# Design review: a nanobody against peptidoglycan-associated lipoprotein

Target, peptidoglycan-associated lipoprotein from Gammaproteobacteria: MLTLTSCVANPSYKVTVEGHADERGTPEYNISLGERRANAVKMYLQGKGVSADQISIVSYGKEKPAVLGHDEAAYAKNRRAVLVY

Starting nanobody, numbered sequentially along the chain: QVQLQESGGGLVQAGGSLRLSCAASGRTDSILSVGWFRKAPGKEREFVAAINLVTDRTYYADSVKGRFAFSRDNAKNTVYLQMNSLKPEDTAVYYCVAANAVFDEPGYEDMYNYWGQGTQVTVSS

Predicted structure:
């Protein structure tokens, strides 16, 4: 089992949680929504033993879509929280 | 940095059961979502099931609801798909998938960063 490479086992590892929204709604609402998504993931990681100082969160709102498009499939892919190393 | 290994596939008679396993290794704390897709001959690859590890919510395709069930063993970094009441139309290669992200509707294959090699399930009529 290779679990020793996780952030819990390696205090010097850092991770960023990016929060994202689809294009619908105001910029302020979308930033706030992204923040809530990212914070939920941060809390989950802390519950698994990752230290708060290893975790950064950022919300991009609608500004960094995973896919371009205006249909429900695109919106579903853009409504996300993502780990970045 | 995440590797997925499926096992548990095989040949079974209609009405039977199989349990698929997916063992994860590498940076497994980066996994926030796990799921299963399947590819049958002559059909497009389709969503079977997923779990959001942040919320523990599970999702199933309509064709498998009530017959397939997720479970997991966090100590072994392994998820299982219990497949009951199998039908010939369940015959497919089953792929374990994982993502470093969570989604509200996790049924699209391009949401998943990591794919296993697949395990064949064959249900004889």
């Amino acid at each position: 089992m290779l679990t020793l490479t996780s952030c819990v086992a390696n205090p010097s590892y850092k991770v960023t949680v990016e929060g994202h929204a689809d294009e619908r709604g105001t910029p302020e609402y979308n930033i706030s929504l992204g923040e809530r998504r990212a914070n939920a993931v941060k809390m989950y990681l802390q519950g698994k033993g990752v230290s708060a100082d290893q975790i950064s969160i950022v919300s991009y709102g609608k500004e960094k879509p995973a896919v371009l498009g205006h249909d429900e499939a695109a919106y579903a892919k853009n409504r996300r929280a993502v780990l970045v190393y | 940095q995440v590797q997925l290994q499926e096992s548990g596939g095989g040949l079974v008679q209609a009405g039977g059961s199989l349990r698929l396993s997916c063992a994860a290794s590498g940076r497994t704390d980066s996994i926030l979502s796990v799921g299963w897709f399947r590819k049958a001959p002559g059909k497009e690859r389709e969503f079977v099931a997923a779990i959001n590890l942040v919320t523990d919510r599970t999702y199933y395709a309509d064709s498998v609801k009530g017959r397939f069930a997720f479970s997991r063993d966090n100590a072994k970094n392994t998820v299982y798909l219990q497949m009951n009441s199998l039908k010939p139309e369940d015959t497919a290669v089953y792929y374990c998938v994982a993502a470093n992200a969570v989604f509200d509707e996790p049924g699209y294959e391009d949401m998943y960063n990591y794919w296993g090699q697949g395990t064949q399930v064959t249900v004889s009529s």

All structures here are predictions, and every binding outcome was computed from their interfaces rather than measured.

## CDR3 and CDR1 at the target's surface

The first mutant, E105D in the binder's CDR3, was predicted to be an affinity-enhancing change. E105 had formed a salt bridge with the target's R79. The shorter aspartate gave that up, rested against target A76 and sat near the like charge of target E72. These contacts did not readily explain the gain. The mutant became the incumbent, the best design so far and the base for further mutations.

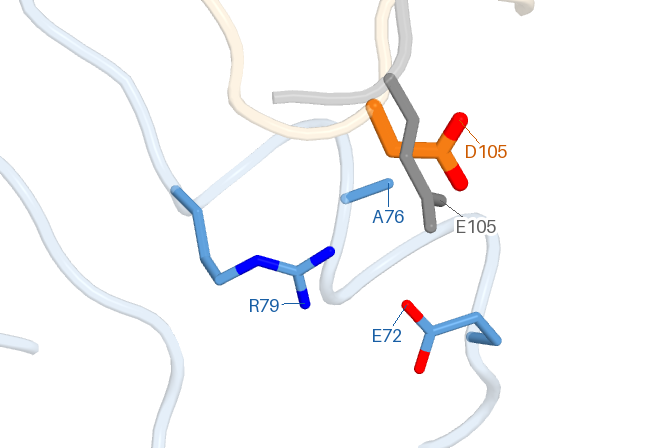
E105D near target E72, A76 and R79, with the old side chain gray, the new one orange and target residues blue. Here and below, any dashes link polar atoms that lie close in one sampled model; a bond that most other predictions lack is treated as absent in the text.

With D29Q and S30N in CDR1 and A101N in CDR3, predicted binding deteriorated sharply relative to the incumbent. Q29 traded contacts with target L4 and S6, including a hydrogen bond to S6, for one with T3. N30 added a hydrogen bond to target Y85 and a contact with L83, while N101 stayed against target V82. Meanwhile, binder N100 lost its hydrogen bonds to the backbone of target L83, and binder L32 left target V41. Disturbed pairing with the target's strand may have outweighed the new contacts, but no single mutation could be blamed.

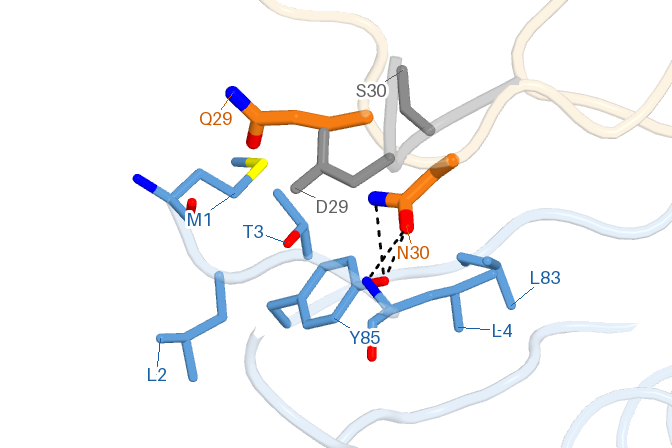
D29Q and S30N beside target M1 to L4, L83 and Y85, with the old binder laid onto the new pose.

The combination of S30R, L53I in CDR2 and D110K in CDR3 seemed to hurt modelled binding badly. R30 gained a hydrogen bond to target Y85, and I53 lay against target L2 and Y44, where leucine had only grazed Y44. K110, however, lost the aspartate's salt bridge to target K77 and found no stable partner. Binder F103 also left K77, and binder V54 left target A40. Placing a positive charge near a lysine was a plausible cause, though it was not tested alone.

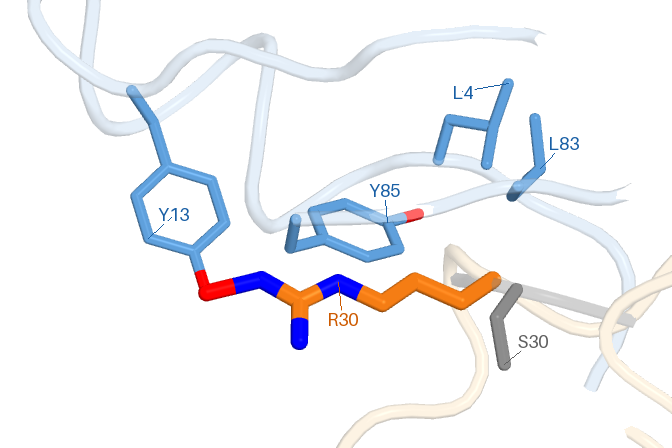
S30R with target L4, Y13, L83 and Y85.

M111L in CDR3 produced much looser predicted binding than the incumbent. Methionine had spanned A76 and K77 on a target helix, whereas leucine reached only K77, and binder F103 lost its own contact with that lysine. Small gains by binder D29 and D104 did not compensate. Both side chains are hydrophobic, so the longer, unbranched shape of methionine probably mattered. The incumbent still carried only E105D.

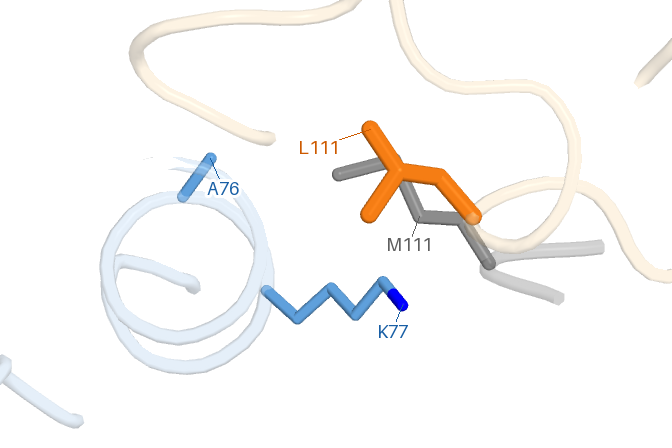
M111L against target A76 and K77.

## Between the target's strand and its R37–K48 helix

In the modelled complex, the CDR3 pair N100G and V102M enhanced affinity. Valine had touched only A81 on the target's strand. Methionine kept that contact and the backbone hydrogen bond to A81, and also reached R37 and V41 on the neighbouring helix. G100 retained the backbone pairing with target L83 but gave up asparagine's additional hydrogen bond, and binder L53 settled against target Y44. Bridging strand and helix was the likely benefit, although the two mutations were not separated here. Both were carried forward in the new incumbent.

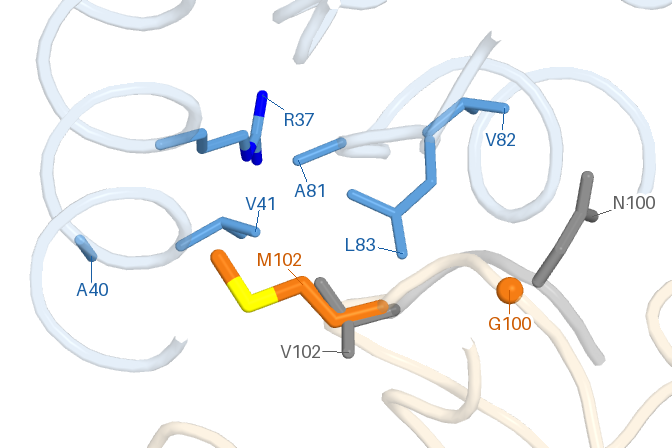
V102M and N100G among target R37, A40, V41, A81, V82 and L83.

For D29R in CDR1, predicted binding remained about the same as the incumbent's. Aspartate had hydrogen-bonded to target S6 and the backbone of C7, while arginine made no lasting contact. Those bonds near the target's N-terminus apparently contributed little, perhaps because water could replace them. The mutation was not retained.

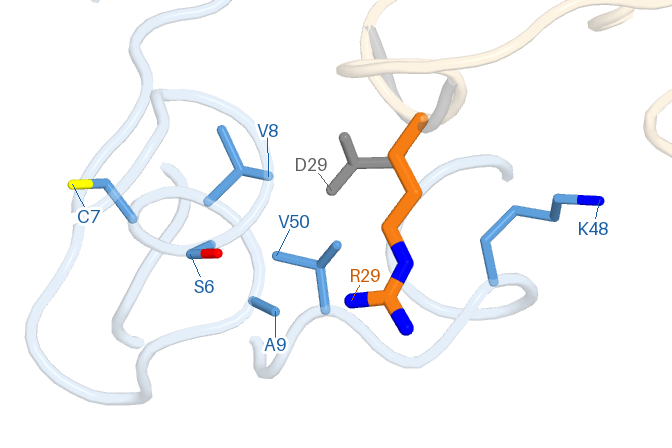
D29R near target S6, C7, V8, A9, K48 and V50.

Together, L53Y and M102D appeared to do serious harm to predicted binding. Y53 met target Y44 as leucine had. D102 kept the backbone bond to target A81 and touched V41, but lost its side-chain contacts with R37 and A81. Binder L32 also left V41, and binder R27 left target T5 and Y85, although D105 gained a salt bridge to target R79. A short, charged side chain in a largely hydrophobic site was the likelier problem, particularly as it formed no salt bridge with R37.

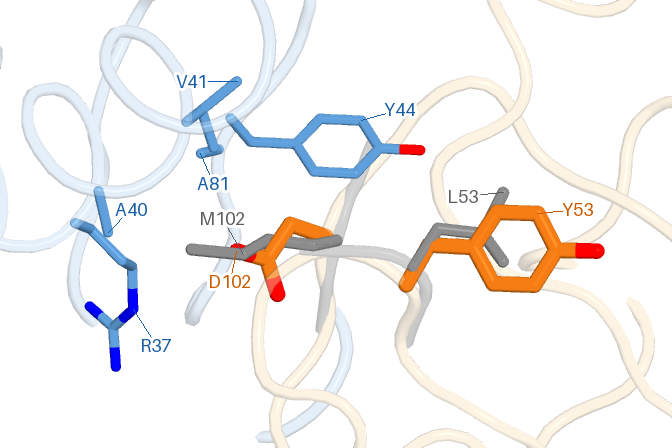
M102D and L53Y with target R37, A40, V41, Y44 and A81.

L53D alone gave looser computed binding than the incumbent. The aspartate still touched target Y44 and added M1, but binder R27 lost target T5 and Y85, and binder D105 lost target A76. A carboxylate is costly to strip of water and was probably a poorer partner than leucine for the aromatic ring.

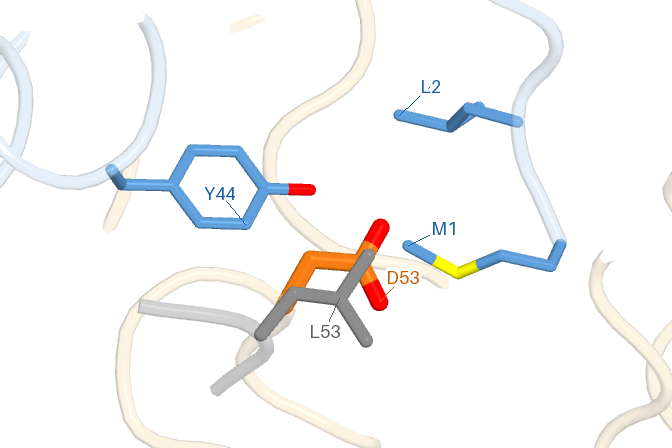
L53D beside target M1, L2 and Y44.

The CDR3 mutant M102K with Y108S was predicted to reduce affinity severely. It could not be placed reliably on the target, so its contacts could not be read. In the incumbent, M102 lay against target R37, V41 and A81, and Y108 covered target A73, A76 and K77. Lysine would bring a positive charge close to R37, and serine would remove a broad aromatic surface. Either could have been responsible.

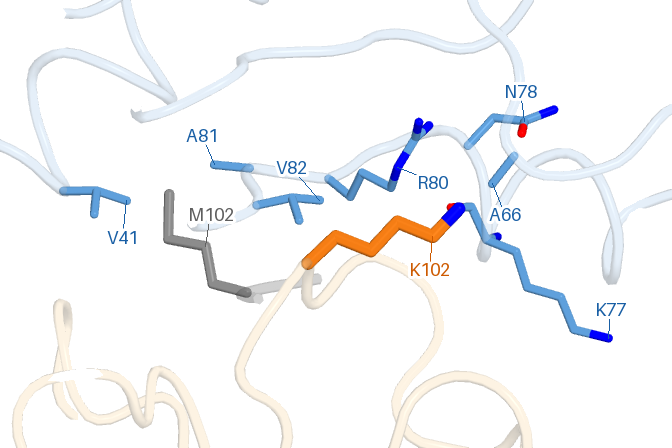
M102K laid onto the earlier design's pose, with target V41, A66, K77, N78, R80, A81 and V82.

With M102L, modelled binding fell far below the incumbent's. Leucine preserved the backbone hydrogen bond to target A81 but none of methionine's side-chain contacts with R37, V41 or A81. This single mutation suggested that hydrophobicity was not enough here, and that the site favored a slender, flexible chain able to extend to the helix.

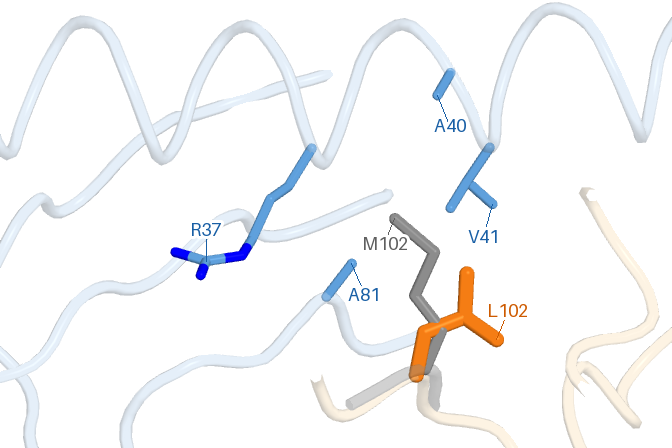
M102L with target R37, A40, V41 and A81.

L32M in CDR1 with F103P in CDR3 looked very damaging to predicted binding. No dependable bound arrangement emerged. L32 had occupied the hydrophobic patch of target V41, Y44 and L83, and F103 had lain along target K77 and R80. Proline would remove that ring and constrain the backbone next to the bond between binder M102 and target A81. This made it the stronger suspect, though the effect of L32M remained unknown.

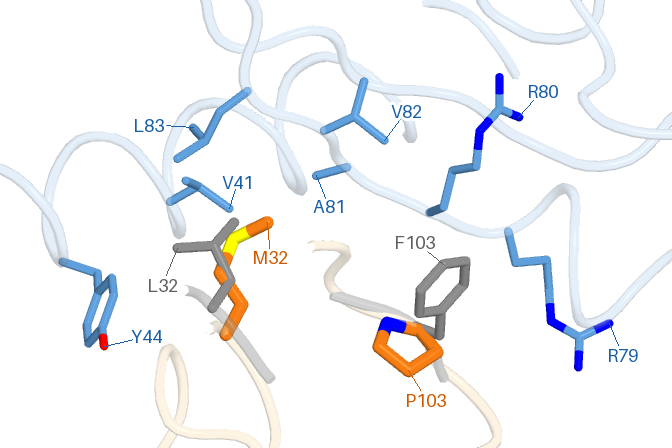
L32M and F103P with target V41, Y44, R79 to V82 and L83.

L53W with M102V produced far weaker predicted binding than the incumbent. Despite its size, W53 only brushed target Y44. Restoring valine kept the contact and backbone bond with target A81 but gave up R37 and V41, and binder R27 lost target T5 and Y85. The result was consistent with a need for reach at binder position 102, although tryptophan may have shared the cost.

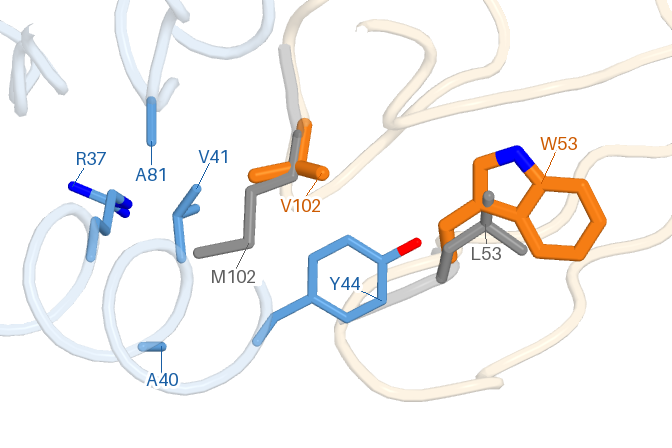
M102V and L53W with target R37, A40, V41, Y44 and A81.

## Around target Y44 and K77

For the modelled complex, D29R, L32F and L53Y together were an affinity-enhancing change. F32 kept leucine's contacts with target V41, Y44 and L83 and extended to L45. R29 replaced the bonds to target S6 and C7 with contacts to L4, V8 and K48, including a hydrogen bond to the K48 backbone. Y53 stayed against target Y44. Binder D104 gained a backbone bond to target R79 and D105 a salt bridge to it, while binder G100 lost its pairing with target L83 and R27 left target T5 and Y85.

Since D29R alone had been neutral, fuller filling of the hydrophobic patch by F32 was an attractive explanation, but the gain belonged to the combination. All three mutations entered the new incumbent.

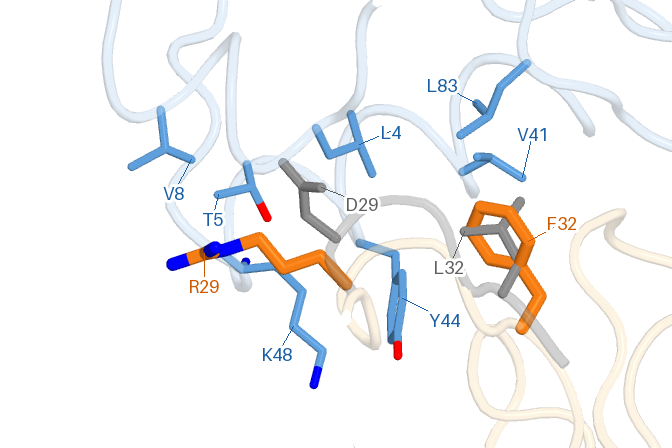
D29R and L32F with target L4, T5, V8, V41, Y44, K48 and L83.

Under F32L, M102V and M111A, predicted binding deteriorated greatly against this incumbent. Each mutation shortened a hydrophobic side chain: L32 lost target L45, V102 kept only its backbone bond to target A81, and A111 no longer held target A76 or K77. Binder F103 left K77 too. Binder G100 recovered its backbone bond to target L83, but this apparently could not offset the lost packing at three sites.

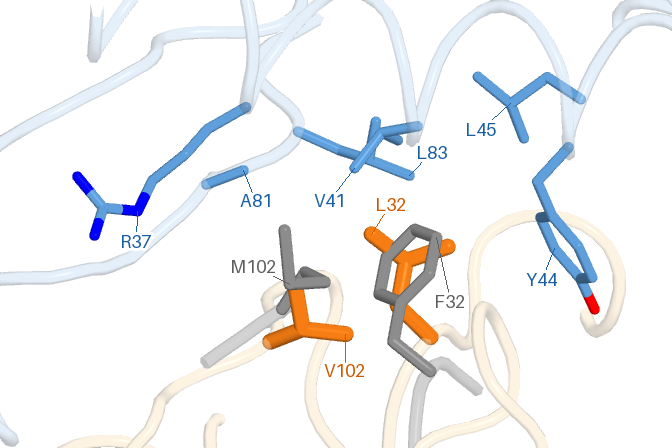
F32L and M102V with target R37, V41, Y44, L45, A81 and L83.

Y53W with D110F seemed to weaken computed binding drastically. The prediction settled on no trustworthy placement. Y53 had rested on target Y44, and D110 had formed a salt bridge with target K77, which phenylalanine cannot make. Both substitutions tried at binder position 110 removed the acid and fared badly, but both had companions, and W53 had also appeared in an earlier unsuccessful mutant.

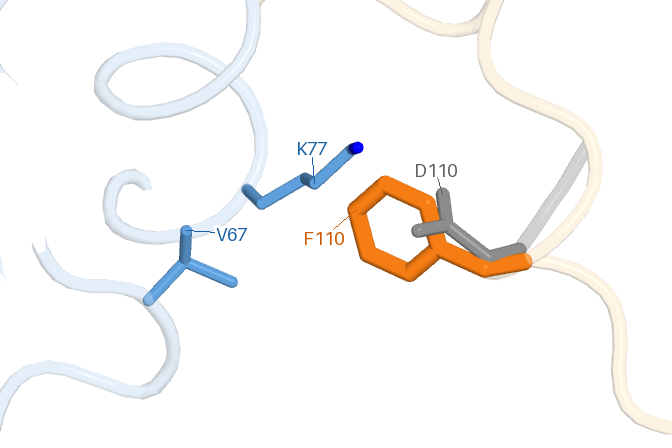
D110F laid onto the earlier design's pose, with target V67 and K77.

V54S in CDR2 with Y108W in CDR3 gave much looser predicted binding than the incumbent. Here too the binder's position was too uncertain to assign contacts. Serine would remove the small hydrophobic group that V54 had set against target A40, V41 and Y44. Tryptophan might have been too bulky where Y108 had fitted against target A73, A76 and K77. The two effects could not be separated.

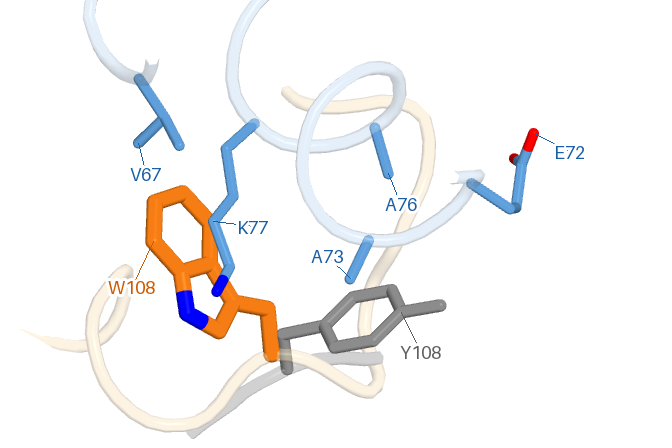
Y108W laid onto the earlier design's pose, with target V67, E72, A73, A76 and K77.

## What the target wants from a binder

The best design carried D29R, L32F, L53Y, N100G, V102M and E105D. Its predicted binding was far better than the starting nanobody's, and its interface was modelled with confidence.

Final sequence: QVQLQESGGGLVQAGGSLRLSCAASGRTRSIFSVGWFRKAPGKEREFVAAINYVTDRTYYADSVKGRFAFSRDNAKNTVYLQMNSLKPEDTAVYYCVAAGAMFDDPGYEDMYNYWGQGTQVTVSS

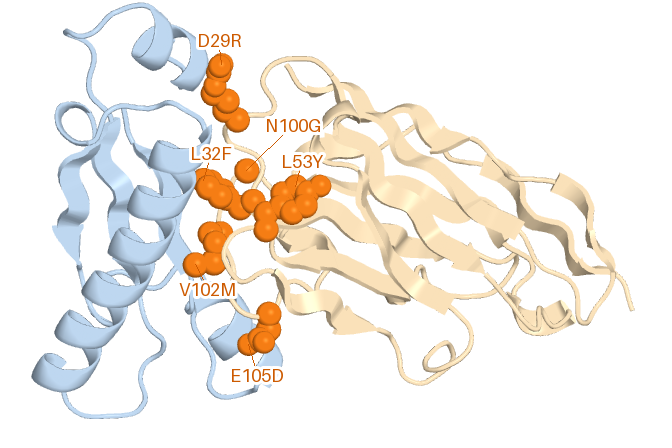
The whole final complex, with the target pale blue, the binder pale orange and side chains that differ from the start shown as orange spheres.

The predictions favored hydrophobic cover for the target's R37–K48 helix and adjacent strand. Binder F32 lay against target V41, Y44, L45 and L83, with V54 beside it on the helix and leucine or tyrosine at 53 against target Y44. Methionine at binder 102 linked helix and strand while its backbone paired with target A81.

Around target K77, they favored keeping binder F103, Y108 and M111 for packing and D110 for the salt bridge. The binder's acidic D104 and D105 complemented target R37 and R79. Hydrogen bonds to the target's N-terminal segment seemed dispensable.

The clearest changes to avoid, each tested alone, were leucine in place of either methionine, at binder 102 or 111, and aspartate at 53. Mutants with a charge at 102, proline at 103, serine at 54 or 108, tryptophan at 53 or 108, or no acid at 110 were also predicted to bind poorly, though that evidence came only from combinations.